Fitting a minibinder to uroporphyrin-III C-methyltransferase

A tryptophan sits in a loop of uroporphyrin-III C-methyltransferase, with a leucine beside it and an arginine close by in each direction. That loop and the basic residues around it make up the site for our 70-residue minibinder.

Here is the target: MVISLKRIYEEPDVNDGYRILVDRLWPRGLSKEKAKVDEWMKEVAPSNSLRKAFHSGDLSWEDFEKQYIEELENQHDTLRALVIRAKSEKVTLLYSSKNNEQNNATVLKEYVERMSMK

And here is the starting binder: SAAEAAAAAAGAEDGELSPEQERAFRELLSVYESFPREDFLDYVEEHKDFYEKLFPRSKRYRLLLRLARQ

The predicted pose of the binder on its target:
């Protein structure tokens, strides 16, 4: 199973495989045609309230991560479908954050990988 | 599309747009036509400072928001 992470503003590549946007908001400056997103999976993005609380500075990264994982626990049908796809083809999770290490896609990737081991 | 036709009609009332304004409006229309209304409204709300600065009195911008909110 191969799940990669990529900032959506980086150039699409045929080696990206199935490209899934996991942000709540569409990225500014990219048309649907240029972004080449295969699926916009908003259901697994952090809620608007959680996103706003984190970006306002009201939450630490650790608190954001913990709360986002709690939200993902309510999305098991969607996440199971993601696991099934990732077992048959490469998946790239797309995100817009400039922080490549601490973003929703990194949390989601780890969550899905742990889910697939159970 | 109906949204494109309506925007063109309202755009005649706005007068001529700068190239930057034209690119920004086409980008906005692309989002409007590509996604459900609530996703479009979330997009506009996130970037409202940009769009309101670029279109402070635009009838075509206000028309697009009105159509999305119906």
């Amino acid at each position: 199973m191969v799940i990669s992470l990529k900032r959506i503003y980086e150039e699409p590549d045929v080696n990206d495989g199935y490209r899934i946007l996991v942000d709540r908001l569409w990225p500014r400056g990219l048309s649907k045609e240029k972004a080449k997103v295969d699926e916009w999976m908003k259901e697994v993005a952090p809620s608007n309230s959680l996103r706003k609380a984190f970006h306002s500075g009201d939450l630490s990264w650790e608190d954001f991560e913990k709360q986002y994982i709690e939200e993902l626990e309510n999305q098991h049908d969607t996440l199971r479908a993601l696991v099934i796809r990732a077992k048959s083809e490469k998946v790239t999770l797309l995100y817009s954050s400039k922080n490549n290490e601490q973003n929703n896609a990194t949390v989601l990737k780890e969550y899905v990988e742990r889910m697939s081991m159970k | 599309s109906a949204a494109e036709a309506a925007a063109a009609a309202a755009g005649a009332e706005d007068g001529e747009l700068s190239p930057e304004q034209e690119r920004a409006f086409r980008e906005l229309l692309s989002v409007y036509e590509s996604f459900p209304r609530e996703d479009f409204l979330d997009y506009v709300e996130e970037h409202k400072d940009f769009y309101e600065k670029l279109f402070p009195r635009s009838k075509r911008y206000r028309l697009l928001l009105r159509l999305a909110r119906q």

Every structure and binding outcome we discuss is a computer prediction, with nothing measured. Substitutions are always in the binder, and the residues they touch are the target's. We compare each candidate with the working design, the best one so far.

We begin with E27N in the binder's second helix. The starting design has no reliable placement, so we cannot say what the glutamate touches. The mutant's predicted binding is diminished. It has no reliable placement either, leaving no contacts to explain why.

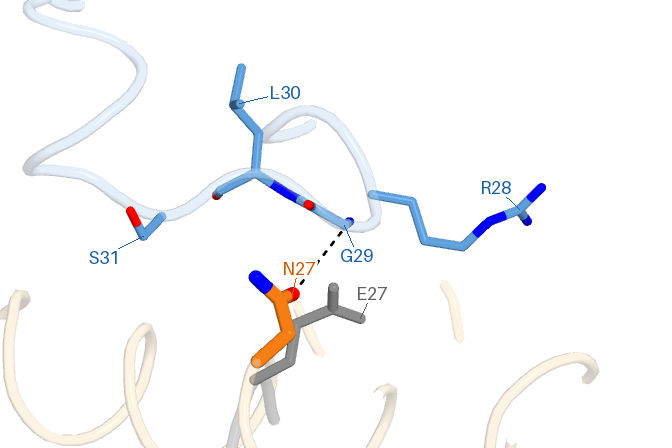
E27N near target R28, G29, L30 and S31, with the old side chain gray, the new one orange and target residues blue. In every panel, a dashed line is a polar contact in that particular model; the text follows the consensus of the predictions, so the two can differ.

Now H47Y, in the third helix, where the histidine's partners are likewise unknown. If the binder takes this on, its engagement is predicted to improve. The tyrosine lies against target R28, plausibly because a broad ring suits arginine's flat guanidinium group. We keep it.

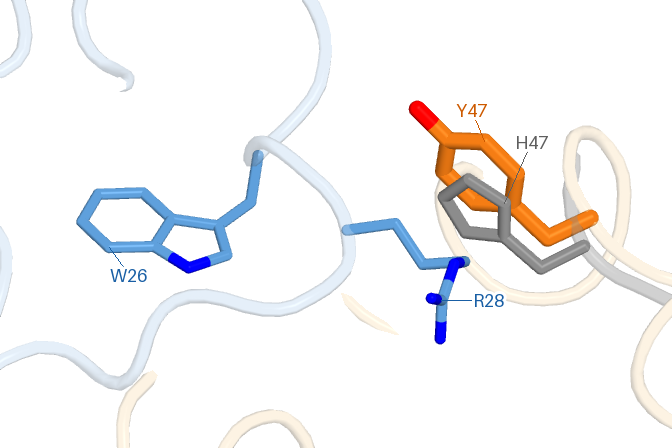
H47Y with target W26 and R28.

D42Y replaces a third-helix aspartate that forms a salt bridge with target R24. It likely makes a far tighter binder. The tyrosine rests against R24, L25 and N48 and hydrogen-bonds to N48 and R51. Binder Y43 and Y47 now reach L25 too, and binder E46 pairs with K52. The larger side chain seems to seat the whole helix better, and it joins the working design.

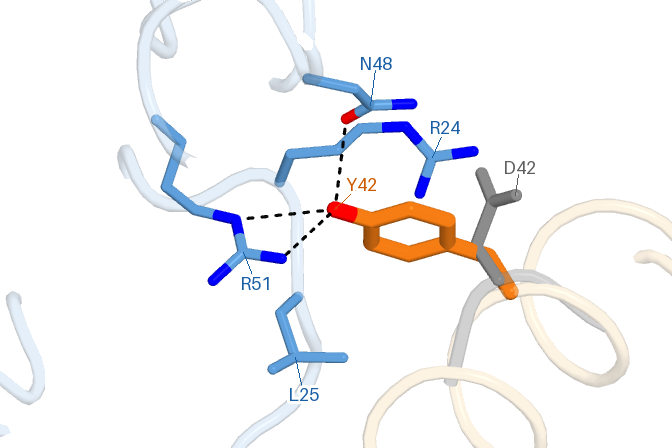
D42Y with target R24, L25, N48 and R51.

The next candidate combines V31K, S34K, Y42L and Y43F. In the second helix, V31 grazes target W26 and S34 meets K32. Y42 holds the contacts just described, while Y43 covers L25, W26 and R28. The computed verdict is strongly destabilizing for binding, and the placement becomes uncertain. Added lysines may be unwelcome on this basic surface, but no substitution can be singled out.

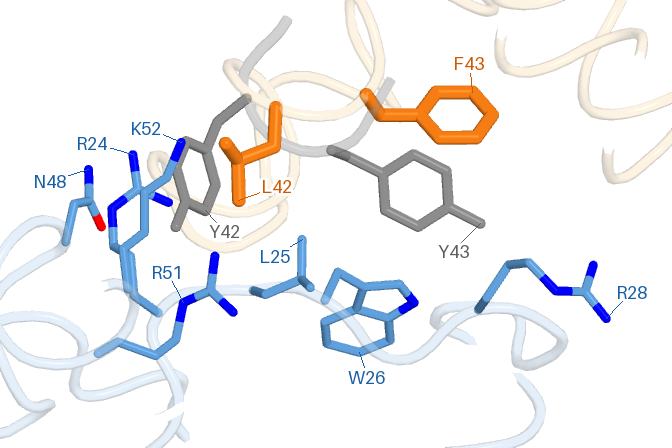
Y42L and Y43F laid onto the earlier pose, with target residues including R24, L25, W26 and R28.

Consider E27N, D39G, Y42V and Y47Q together. Binder E27 pairs with target R28 and touches G29. D39 bridges R24 and K42 and leans on W40. Y42 sits on R24, L25 and N48, and Y47 lies over L25 and R28, hydrogen-bonding to the backbone of W26 and R28. My guess, from the prediction, is that these weaken binding greatly. No dependable pose remains, perhaps because two acids and two rings go at once.

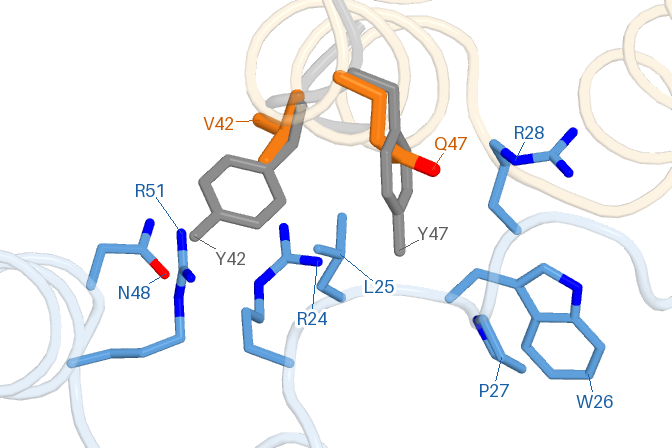
Y47Q and Y42V laid onto the earlier pose, with target R24 through R28, N48 and R51.

Then come V31I, S34E, Y47N and F50Y. The old residues respectively brush target W26, meet K32, grip the loop backbone and rest on R28. The prediction flags a large affinity loss, with no trustworthy placement. Losing the Y47 ring is a plausible cause, though it is not isolated here.

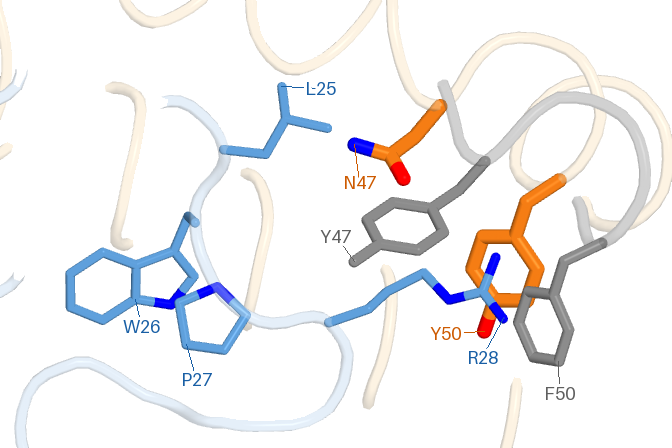
Y47N and F50Y with target L25, W26, P27 and R28.

Take F50Y alone, changing the third-helix ring that rests on target R28. This mutant's predicted binding is roughly preserved. The tyrosine keeps that contact and adds a hydrogen bond to R28, which may do little more than replace one to water. The working design stays.

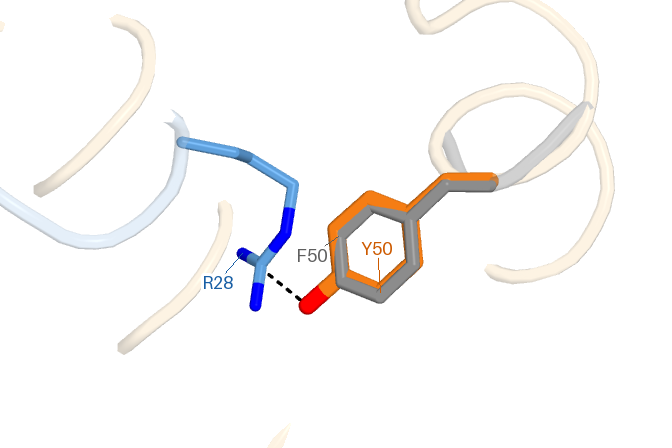
F50Y with target R28.

Now we combine E27A, S34N, Y42L and F50Y. E27 has its salt bridge to target R28, S34 meets K32, Y42 hydrogen-bonds to N48 and R51, and F50 lies on R28. With all four, engagement is expected to be enhanced. A27 nestles against G29 and L30, while N34 and Y50 keep their predecessors' partners. L42 still covers R24, L25 and N48, without the hydrogen bonds.

Although binder Y43 leaves L25, binder V31 settles onto W26, and binder S30 meets S31 and hydrogen-bonds to the K32 backbone. The second helix apparently fits more closely. The credit belongs to the group, and we carry all four forward.

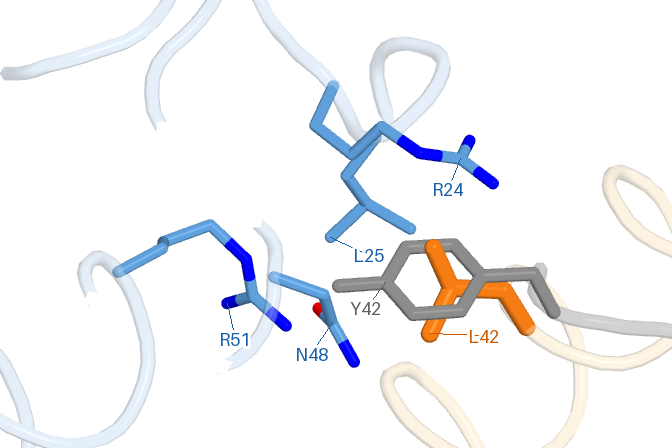
Y42L with target R24, L25, N48 and R51.

D39N removes the charge from the aspartate bridging target R24 and K42. It likely makes a far looser binder. Asparagine still touches W40 and K42, but both salt bridges vanish, and binder L42 loses R24. Since the shape hardly changes, I infer that the charge matters.

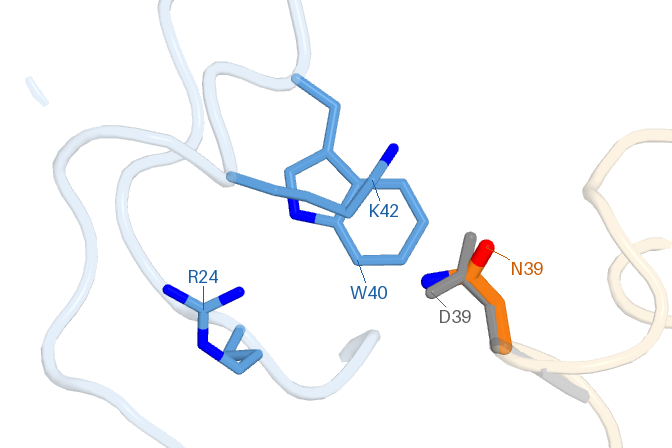
D39N with target R24, W40 and K42.

V31E changes the valine resting on target W26. The predicted verdict is strongly destabilizing for binding. The glutamate only skims L30, while binder A27 loses G29 and L30 and binder S30 loses S31. A carboxylate is probably a poor partner for the indole ring, even on a basic target.

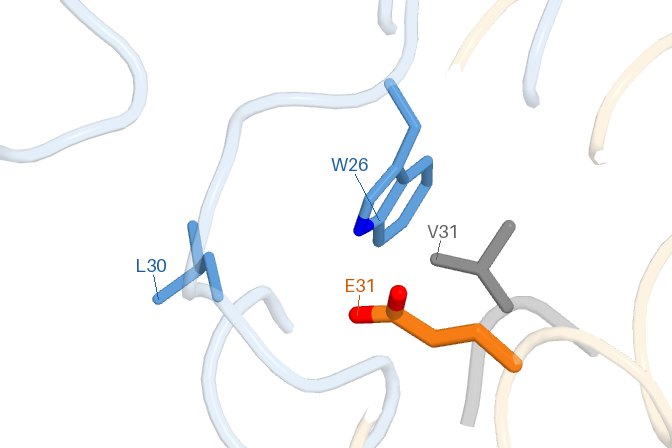
V31E with target W26 and L30.

Y47L swaps out the tyrosine that covers target L25 and R28 and bonds to the loop backbone. I expect this to weaken binding substantially. Leucine still touches both residues but has no hydroxyl for those hydrogen bonds. Binder L42 also loses N48, and E46 no longer lies against R51. Hydrophobic contact alone seems insufficient.

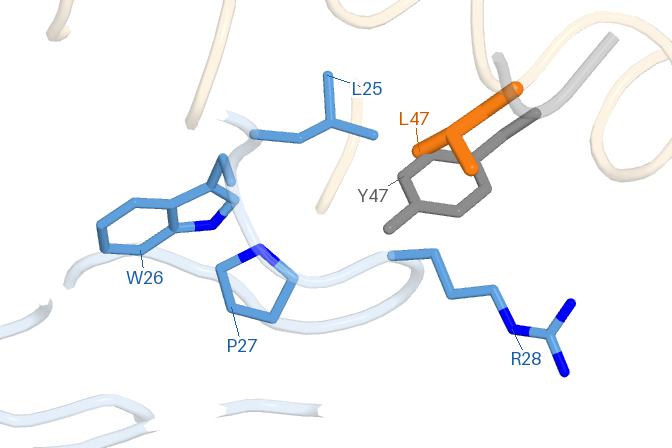
Y47L with target L25, W26, P27 and R28.

R26K alters a second-helix arginine that is just within reach of target S31. The prediction flags little or no change in affinity. Lysine is equally peripheral and keeps the charge, which probably explains the result. We retain arginine.

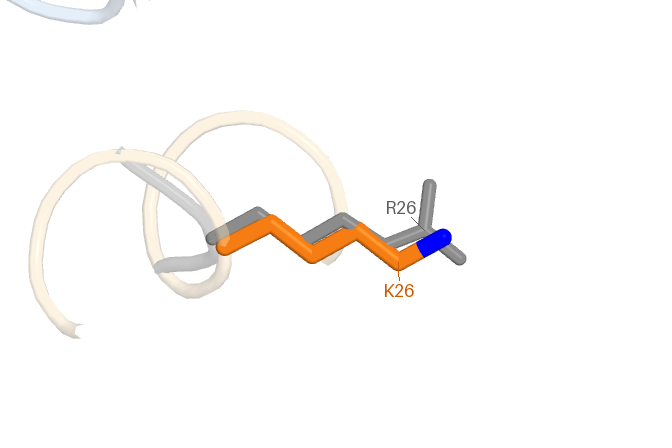
R26K, with no target residue close enough to draw.

Another candidate carries R23Y, F35P, Y43L and Y50K. R23 skims target G29, and F35, in the loop between binder helices, contacts W26, K32 and W40. Y43 lies on W26 and R28 and hydrogen-bonds to the G29 backbone, while Y50 rests on R28. The mutant's predicted binding is sharply diminished, and its placement is unresolved. Removing three interface rings could account for that, but their shares are unknown.

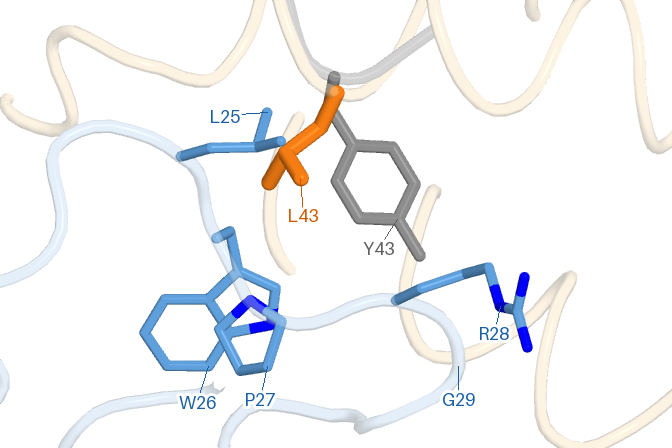
Y43L laid onto the earlier pose, with target L25 through G29.

R23Q changes only that second-helix arginine at the edge of target G29. If the binder takes it on, engagement will likely stay about the same. Glutamine gains a hydrogen bond to the G29 backbone, perhaps too exposed to be worth much. We leave it aside.

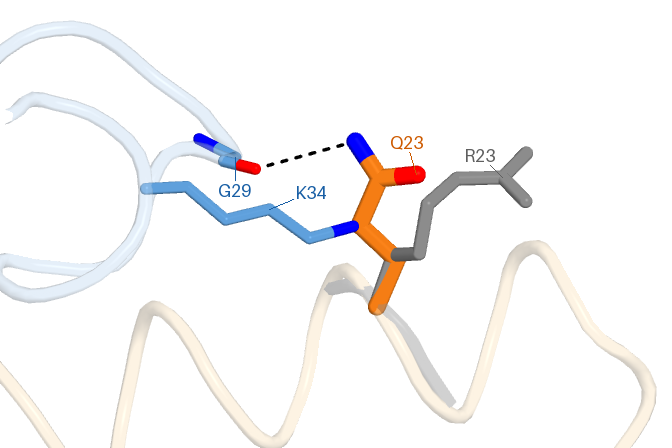
R23Q with target G29 and K34.

Y47E puts an acid in place of the tyrosine spanning target L25 and R28. It likely yields a much looser binder. Glutamate forms a salt bridge with R28 but gives up L25 and the backbone hydrogen bonds, and binder Y43 loses its bond to G29. As with leucine, the replacement appears to do only part of tyrosine's job.

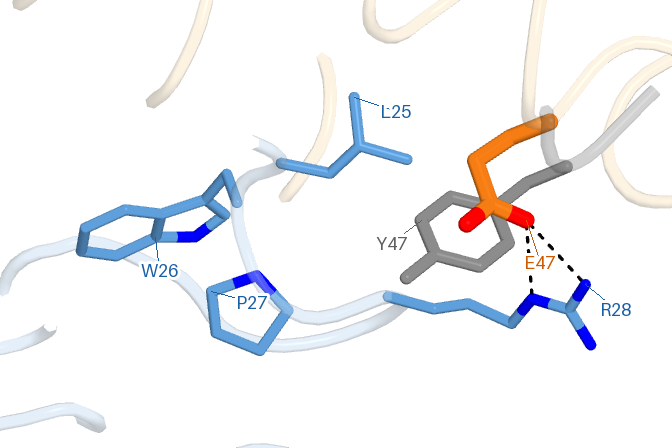
Y47E with target L25, W26, P27 and R28.

Next we have V31W, L42H, E46D and Y47W. V31 rests on target W26, and L42 on R24, L25 and N48. E46 touches L25 and pairs with R51 and K52, while Y47 holds the loop backbone. The computed verdict is heavily destabilizing for binding, with no credible pose. The tryptophans may crowd the loop, or the shorter acid may fall short, and we cannot separate these effects.

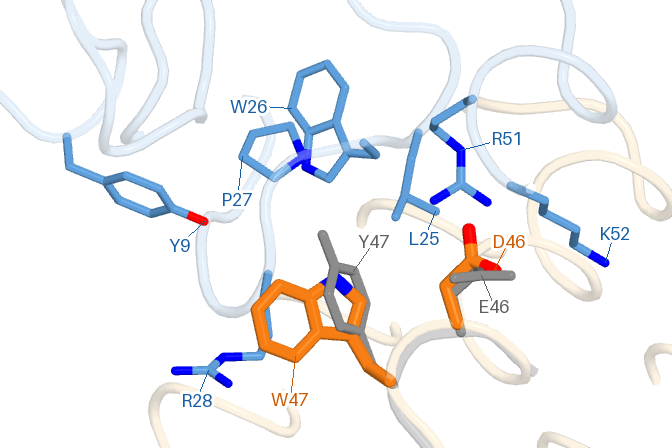
Y47W and E46D laid onto the earlier pose, with target residues including L25, W26, R28, R51 and K52.

A27I enlarges the alanine tucked against target G29 and L30. My guess, following the prediction, is that it weakens binding. Isoleucine keeps both contacts and adds S31, so the contacts alone do not explain the loss. Its branched bulk may hinder a close approach.

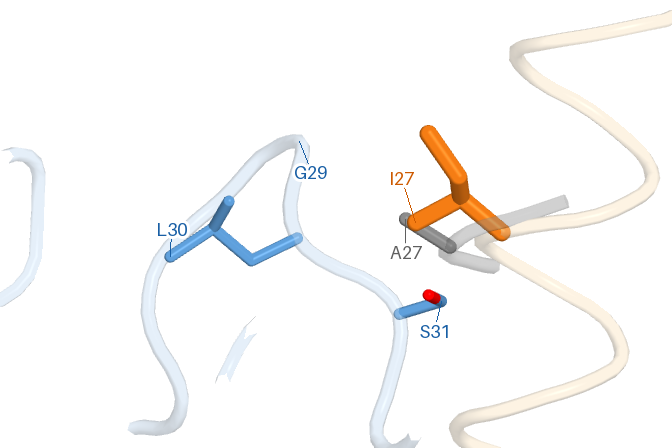
A27I with target G29, L30 and S31.

The best design overall therefore carries E27A, S34N, D42L, H47Y and F50Y. It has a confidently modelled interface and is predicted to bind far better than the start.

Its sequence is: SAAEAAAAAAGAEDGELSPEQERAFRALLSVYENFPREDFLLYVEEYKDYYEKLFPRSKRYRLLLRLARQ

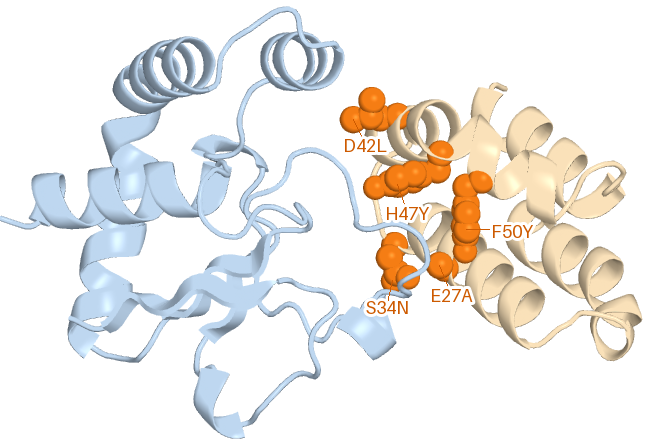
The whole complex, with the target pale blue, the binder pale orange and side chains that differ from the start as orange spheres.

So what does this target want? The predictions favor tyrosine at binder position 47, with its ring over target L25 and R28 and hydrogen bonds to the loop backbone. They favor aspartate at 39 for R24 and K42, a compact nonpolar residue at 31 for W26, and alanine over isoleucine at 27. Position 42 seems to need bulk against R24, L25 and N48, supplied by tyrosine or, alongside other substitutions, leucine. Either phenylalanine or tyrosine serves at 50.

Binder F35 and Y43 supply rings around target W26, and E46 answers R51 and K52, though none was changed alone. Peripheral positions 23 and 26 tolerate the substitutions tried. The predictions argue against neutralizing binder D39, putting an acid at 31, or trading Y47 for leucine or glutamate, even when the trade offers a new salt bridge.